Researcher: The target is a peptidase inhibitor family I36 protein, with this sequence: MRKHVLGTLAGAGALAGVMITAPAAHAEPDPPGCPKGYFCAYSEPDQRGTLLMKTAGDWSGEIHSVGSVFNNGYVFPGADHIDLSYGYTTSVRHICLHYNPGPGQYKANIIYATIGTVKWRGEC

The starting minibinder is: DNVDVDRATVTVESVTKEFTPYTVRDENGDIAAKMMLNKKTKTLFVGIPFRGDIYHFTVPVASARPTAADLKAVLRALRAEIAQ

Predicted structure:
Amino acid sequence: MRKHVLGTLAGAGALAGVMITAPAAHAEPDPPGCPKGYFCAYSEPDQRGTLLMKTAGDWSGEIHSVGSVFNNGYVFPGADHIDLSYGYTTSVRHICLHYNPGPGQYKANIIYATIGTVKWRGEC
Amino acid sequence: DNVDVDRATVTVESVTKEFTPYTVRDENGDIAAKMMLNKKTKTLFVGIPFRGDIYHFTVPVASARPTAADLKAVLRALRAEIAQ
């Protein structure tokens, strides 16, 4: 199995083979310290460890040692998805995160990376 | 660039109760991988920069205290998967 972060669709291997397997569009419960309306970053994978930052608006800077992120934004067309930049020294990746509960990817493990920018946007 | 994994160095970062983070650097000091080991589940989360992208993997490990050689072996195998 090739592990890959940055899904544009629910994990193909996890739910493959179930017709109409689209989960009910119920929001996942708020992760620790991440109320609805916020983008949040955590020190460990899977929204565990310490809450390193949360923001309801655009943000830029450097947050180091990030294990995971979660977009718990409100539904608000034009400003409910996240353009996220993160990476290591010379390697920077940009991903777009849907709001919880999707259907697009709304959380990611970014594995001890540095976040540089968080920008609220419309649909990915 | 090709990374010479044999000459890479492994640094243990700030350890927590459940996680050990690692930075693997090539001989030029550039990051070849970032890893986070969940010691309880023996699950290694790996991020590998390659050609302007970052590839992510989750793999099992045999030990909650892998050696530098163990981690380098994982990196070598995962880089081979990326390159195909």

Modeller: Every structure and binding change here is a model's prediction, not a measurement.

Researcher: What does F19T do to the starting binder?

Modeller: Computed binding goes down sharply. Binder Phe19, on strand 2, rests against target Glu44 and Pro45. The mutant has no reliable predicted placement, so its contacts are unknown, but a small, polar threonine probably cannot replace a broad ring lying against proline. The starting design remains the incumbent, the best so far.

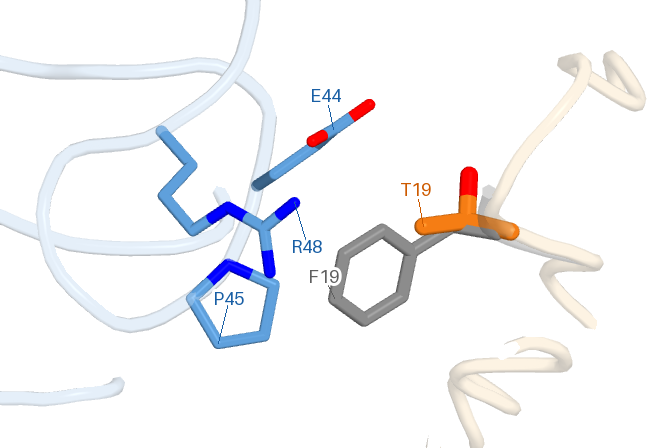
F19T is overlaid on the earlier pose, with the old side chain gray, the new one orange, and target Glu44, Pro45 and Arg48 blue. Each close-up shows one of several predicted models, with close polar atoms joined by dashes; only those that persist from model to model count as bonds in the text.

Researcher: What about I54V, on strand 5?

Modeller: It is predicted to be very harmful. Binder Ile54 lies against target Gly87, Tyr88 and Ser91, and valine, one carbon smaller, lets go of Gly87. Hydrogen bonds appear to target Tyr86, Val92 and Arg93, yet they apparently cannot make up for the poorer fit.

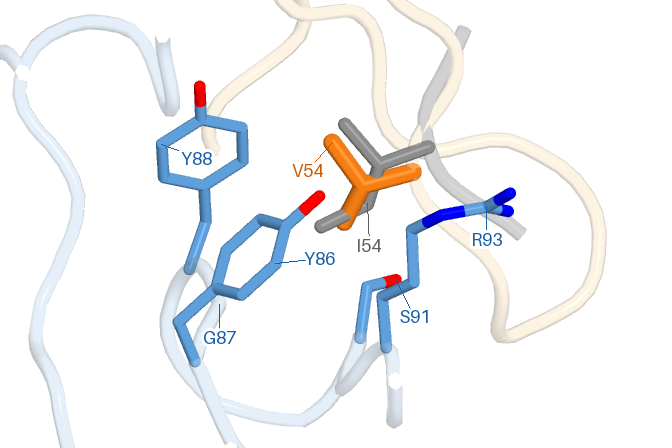
I54V is shown with target Tyr86, Gly87, Tyr88, Ser91 and Arg93.

Researcher: And I54L/I82Q?

Modeller: That pair is computed to be strongly unfavorable. Leucine keeps target Tyr88 but trades Gly87 and Ser91 for Tyr86. Its backbone bonds to target Arg93, while binder Asp53 loses its salt bridge to that arginine. Binder position 82, on the helix, makes no lasting contact either way, so leucine's different branching is the likelier cause, though it is not isolated.

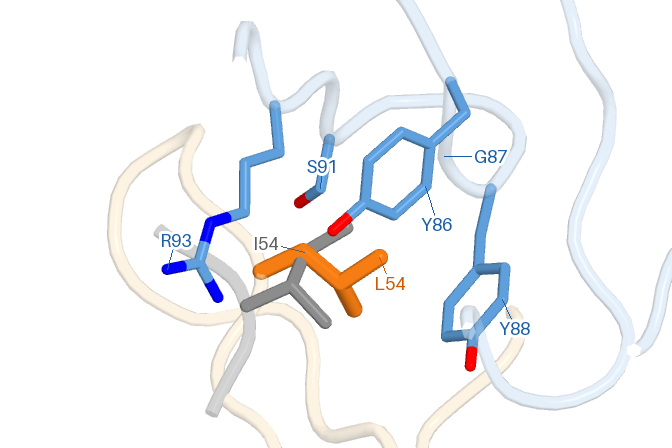
I54L appears beside target Tyr86, Gly87, Tyr88, Ser91 and Arg93.

Researcher: How does H56L fare?

Modeller: Computed binding goes down. Binder His56, also on strand 5, sits against target Tyr86, whereas leucine only grazes that ring and its surroundings. Binder Ile54 picks up Tyr86, but the salt bridge from binder Asp53 disappears again. This spot may prefer a polar side chain to a purely greasy one.

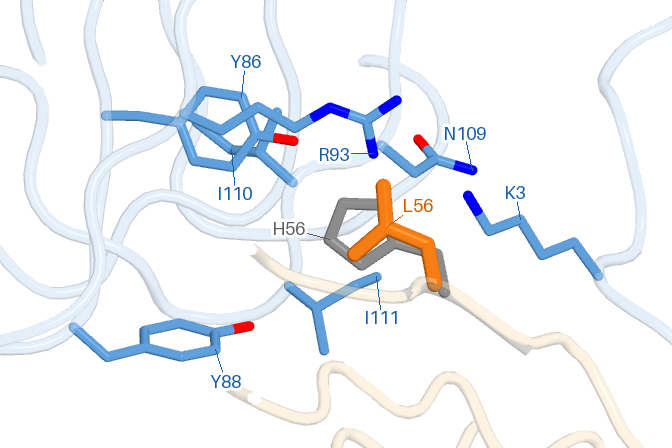
H56L is drawn among target residues including Tyr86, Arg93, Asn109 and Ile111.

Researcher: What happens with F45Y, on strand 4?

Modeller: The edit is predicted to be helpful, and this mutant becomes the incumbent. Tyrosine preserves phenylalanine's packing against target Pro45 and Ile111 and adds a hydrogen bond to target Asp46. The gain plausibly comes from offering that acidic residue a hydroxyl without giving up the ring.

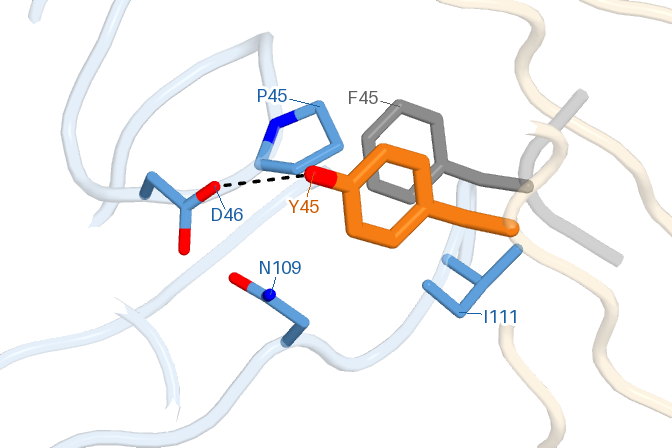
F45Y is shown with target Pro45, Asp46, Asn109 and Ile111.

Researcher: With that tyrosine in place, what does K34Y do?

Modeller: Computed binding is about unchanged, so the incumbent keeps Lys34. On strand 3, either side chain lies against target Tyr88 and Tyr112, suggesting that lysine's long carbon stem already serves as well as a ring. Some packing appears elsewhere, while binder Ile31 loses touch with target Tyr88.

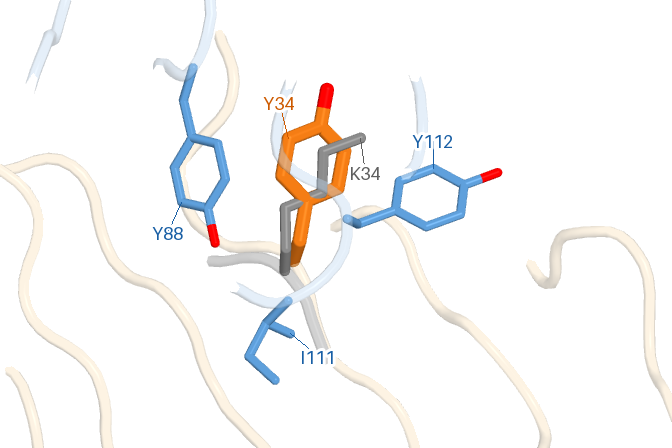
K34Y appears with target Tyr88, Ile111 and Tyr112.

Researcher: And F57L, on strand 5?

Modeller: It is computed to be unfavorable and is dropped. Neither side chain holds a steady contact with the target, and binder Pro49 and His56 actually gain contacts, so these do not explain the loss. The aromatic ring might support the binder's own fold.

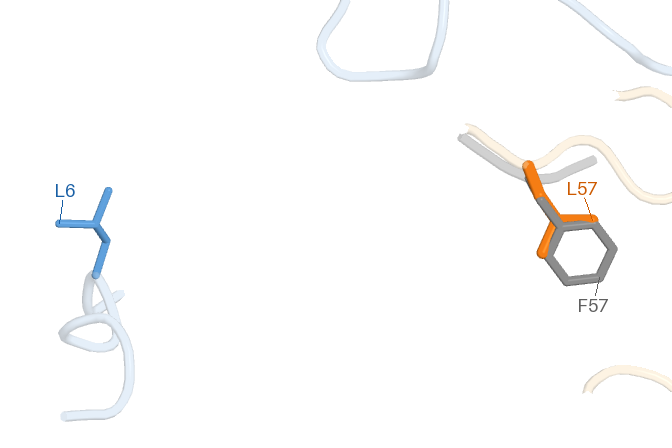
F57L is drawn with target Leu6.

Researcher: What comes of I82L?

Modeller: It is predicted to be harmless, but brings no gain and is not kept. This helix position has no persistent target contact with either residue. That tolerance fits the suspicion about I54L earlier, although leucine is a gentler replacement here than glutamine.

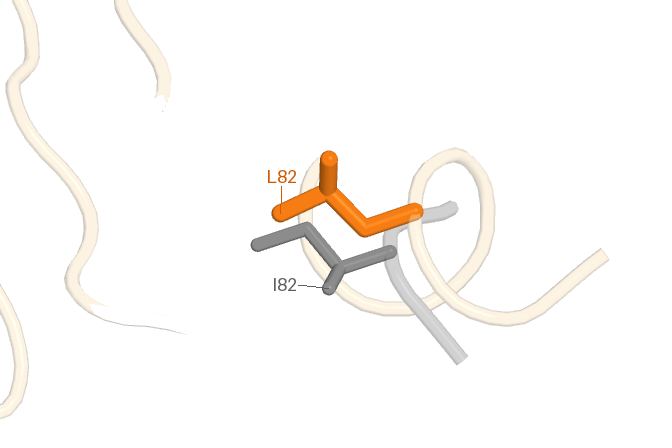
I82L is shown with no target residue near enough to draw.

Researcher: How about V46F/F57Y?

Modeller: Computed binding goes up, and both edits join F45Y in the incumbent. Binder position 46, on strand 4, only brushes target Ile111 before and after, and position 57 still has no stable contact. Elsewhere, binder Met36 gains packing with target Glu44, and binder Ile54 with target Tyr86 and Arg93. The effect may be indirect, through how the sheet sits, and neither edit can take the credit alone.

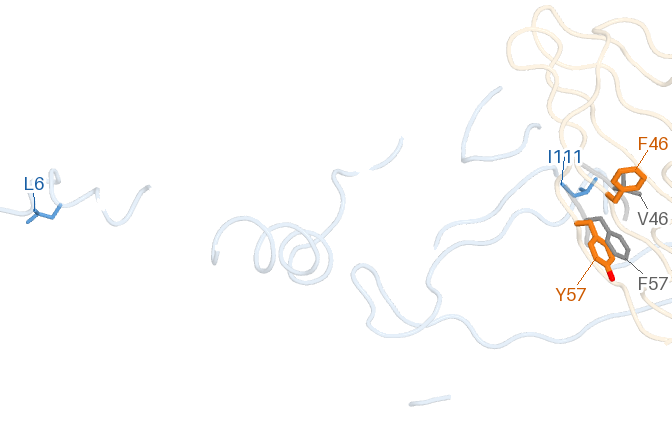
V46F/F57Y is shown with target Leu6 and Ile111.

Researcher: What does P21R do on strand 2?

Modeller: It is predicted to be severely harmful. Arginine retains proline's contact with target Tyr112 and bonds to the backbones of target Ser43 and Ser65. However, binder Ile31 loses target Tyr88, and binder Ile54 loses the backbone hydrogen bond to target Arg93 that it makes in the incumbent. Other hydrogen bonds form, but compact proline seems to suit the overall fit better.

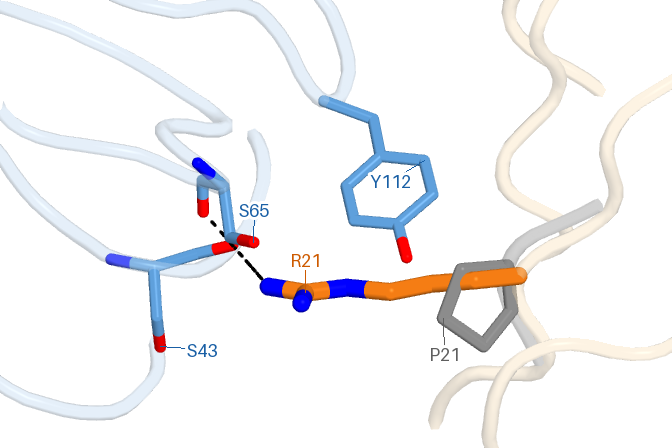
P21R appears beside target Ser43, Ser65 and Tyr112.

Researcher: And Y45W/G47M, both on strand 4?

Modeller: Computed binding falls steeply, leaving no trustworthy arrangement of the complex. In the incumbent, Tyr45 meets target Pro45, Asp46 and Ile111, while binder Gly47 skims target Tyr88 and Ile111. Both edits add bulk, and tryptophan removes the hydroxyl. Crowding is a reasonable guess, but either edit could be responsible.

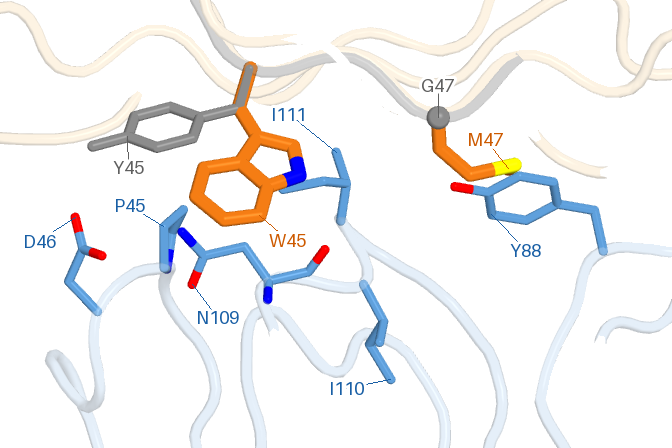
Y45W/G47M is overlaid on the earlier pose, near target Pro45, Asp46, Tyr88 and Ile111.

Researcher: What is the result for M35L/I54W?

Modeller: This mutant is computed to be highly unfavorable, and it too cannot be placed with confidence. Binder Met35, on strand 3, hardly reaches target Ile111, whereas the incumbent's Ile54 nestles among target Tyr86, Gly87, Tyr88, Ser91, Val92 and Arg93. Tryptophan is probably too large for that site, though M35L may contribute.

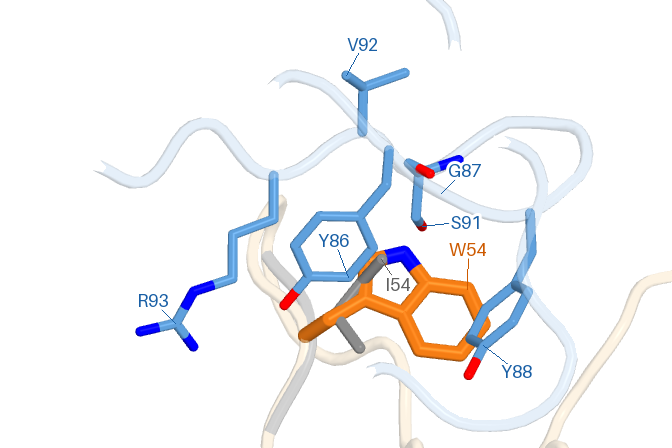
I54W is superimposed on the earlier pose, with target Tyr86, Gly87, Tyr88, Ser91, Val92 and Arg93.

Researcher: How does E13R/D53E compare with the incumbent?

Modeller: Its computed binding is far lower. Binder Glu13, in a loop, leans on target Tyr112, which arginine scarcely touches. On strand 5, replacing Asp53 with glutamate keeps the charge but loses the salt bridge to target Arg93, suggesting that length matters. Binder Ile54 and His56 also shed some packing. The two edits' effects cannot be separated.

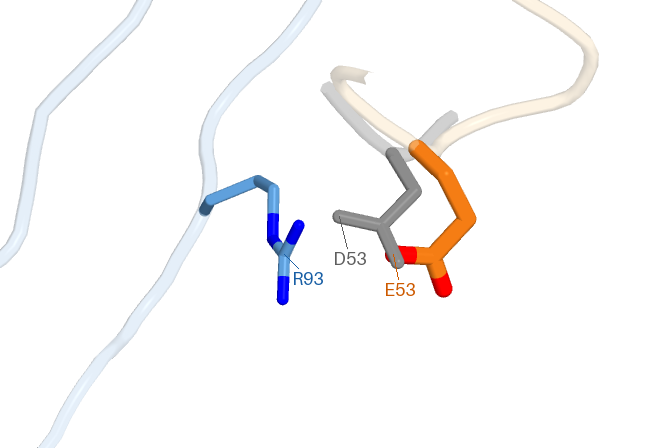
D53E is shown with target Arg93.

Researcher: What about I54V/H56Q?

Modeller: Together they are predicted to be very harmful. Valine gives up target Tyr86 and Gly87. Glutamine keeps the hydrogen bond that histidine now makes to target Tyr86, and exchanges packing on target Ile110 and Ile111 for a bond to the Asn109 backbone. Binder Tyr45 also loses its contact with target Pro45 and its bond to Asp46. Given its earlier showing alone, I54V is the main suspect.

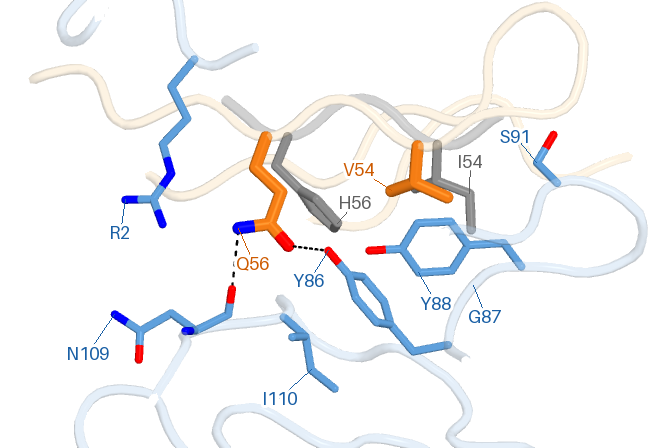
I54V/H56Q is drawn with target Tyr86, Gly87, Tyr88, Ser91, Asn109 and Ile110.

Researcher: And E18D/H56Q?

Modeller: That combination is computed to be roughly neutral, and the incumbent stands. In a binder loop, Asp18 preserves Glu18's salt bridge to target Arg48. Binder Gln56 again bonds to target Tyr86 and the Asn109 backbone, this time retaining Ile111. Glutamine thus looks like a fair substitute for histidine, which further implicates valine in the previous mutant.

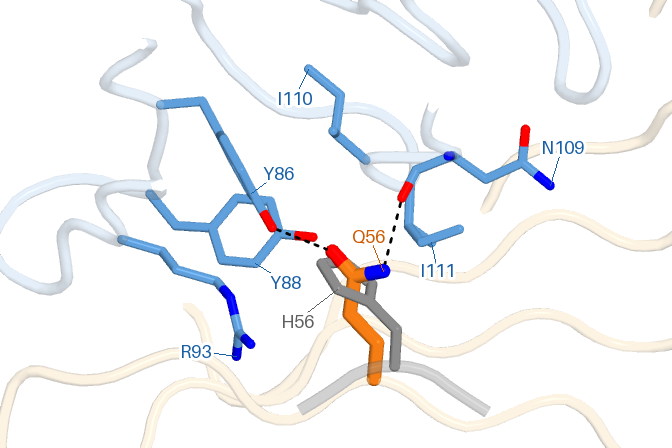
H56Q appears among target Tyr86, Asn109, Ile110 and Ile111.

Researcher: What does M36R/Y45F do?

Modeller: It sends computed binding far down. Binder Met36, on strand 3, contacts target Glu44, Pro45, Ile111 and Tyr112. Arginine forms a salt bridge with Glu44 and bonds to the target Ser43 backbone, but leaves Pro45, and binder Thr16 loses its own bond to Glu44. Y45F removes the bond to target Asp46. Undoing that earlier gain probably costs something, so arginine's share is uncertain.

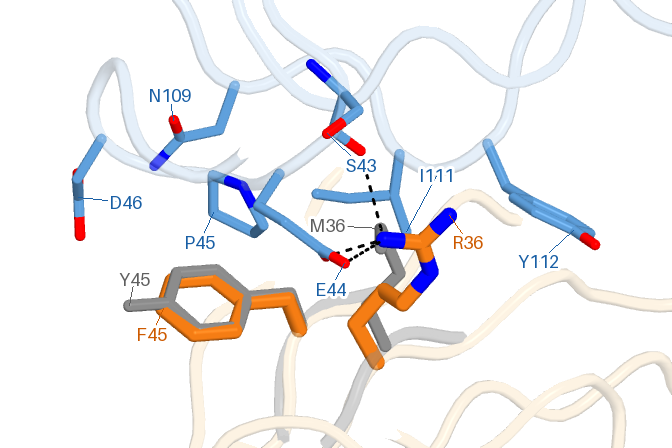
M36R/Y45F is shown with target Ser43, Glu44, Pro45, Asp46, Ile111 and Tyr112.

Researcher: How does K34V/I54S turn out?

Modeller: It is computed to be strongly unfavorable, with no dependable structure from which to read new contacts. Valine may be too short to reach target Tyr88 and Tyr112 as binder Lys34 does, and serine offers little of binder Ile54's hydrophobic surface. The latter fits the other replacements at position 54, though both edits could matter.

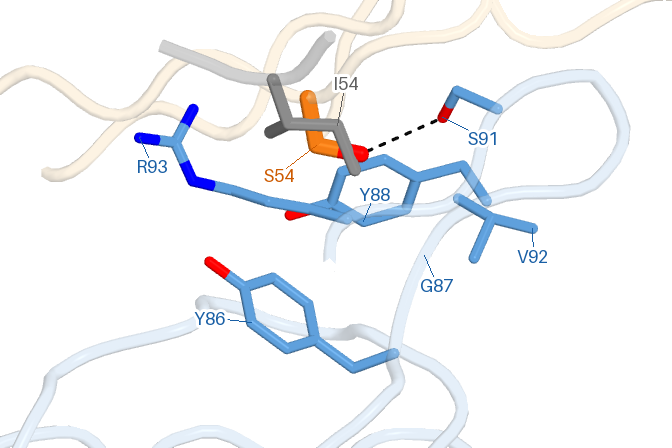
I54S is drawn with target Tyr86, Gly87, Tyr88, Ser91, Val92 and Arg93.

Researcher: What about P49H/H56Y?

Modeller: The pair is predicted to do substantial harm. The binder shifts on the target, and His49, on strand 4, lacks proline's contact with target Tyr88. Binder Tyr56 leaves histidine's partners for target Ser65, Tyr88, Thr89 and Tyr112, while binder Thr16 and Met36 lose their hold on target Glu44. One or both larger rings may be incompatible with the original seating.

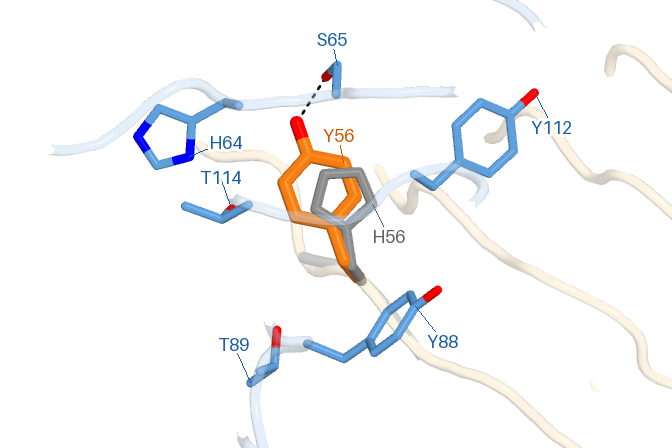
H56Y is shown with the old binder overlaid on the new pose, near target Ser65, Tyr88, Thr89 and Tyr112.

Researcher: And M36A?

Modeller: It is computed to be favorable, making this mutant the incumbent. Alanine keeps target Pro45 and Tyr112 while releasing Glu44 and Ile111, which gain packing from binder Thr16 and Lys34, respectively. Binder Gly52 gains a backbone bond to target Val92, as binder Ile54 loses its bond to target Arg93, and binder Glu13 and Lys34 leave Tyr112. With contacts both won and lost, one reading is that a small side chain lets its neighbors settle closer.

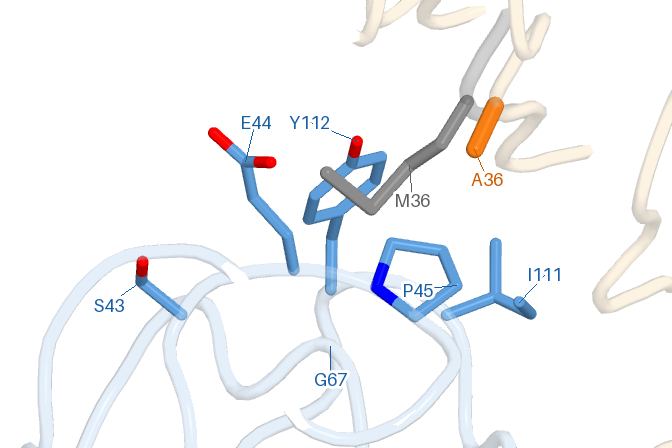
M36A appears with target Glu44, Pro45, Ile111 and Tyr112.

Researcher: Which design is best overall?

Modeller: The one carrying M36A/F45Y/V46F/F57Y. Its predicted binding is far better than the starting design's, and its interface is modelled with confidence. Its sequence is: DNVDVDRATVTVESVTKEFTPYTVRDENGDIAAKMALNKKTKTLYFGIPFRGDIYHYTVPVASARPTAADLKAVLRALRAEIAQ

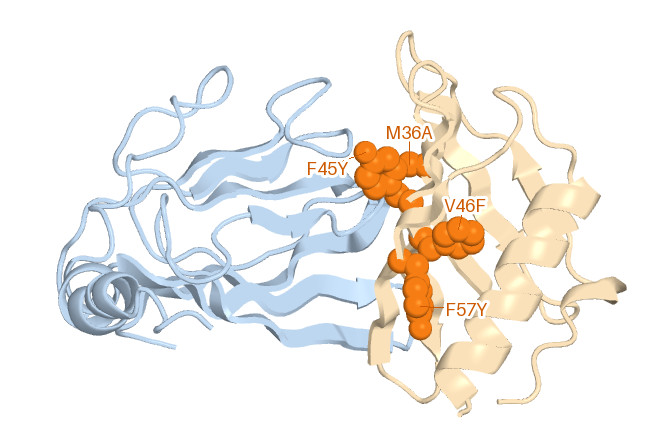
The final complex has the target in pale blue and the binder in pale orange, with side chains changed from the start as orange spheres.

Researcher: So what does this target want from a binder?

Modeller: The predictions favor a close fit on two patches. Around target Glu44, Pro45 and Asp46, they favor aromatic rings at binder positions 19 and 45, with tyrosine at 45 to hydrogen-bond to Asp46, and a small alanine at 36. Binder Thr16 bonds to target Glu44, and either acidic residue at binder position 18 can pair with target Arg48.

Along target Tyr86 to Arg93, they favor isoleucine at binder position 54, since every mutant replacing it has much lower computed binding. Beside it, binder Asp53 pairs with Arg93, and position 56 suits histidine or apparently glutamine, both able to bond to Tyr86. Binder Ile31, Lys34 and Pro49 cover target Tyr88, and binder Pro21 meets target Tyr112. Binder Phe46 and Tyr57 are favored as a pair despite little direct contact.

The predictions argue against threonine at binder position 19, arginine at 21 and leucine at 56 or 57. Paired edits also cast doubt on extra bulk at 45, 47, 49 and 56. Above all, they discourage trading established contacts for new hydrogen bonds or salt bridges, and favor a bond added with the packing intact.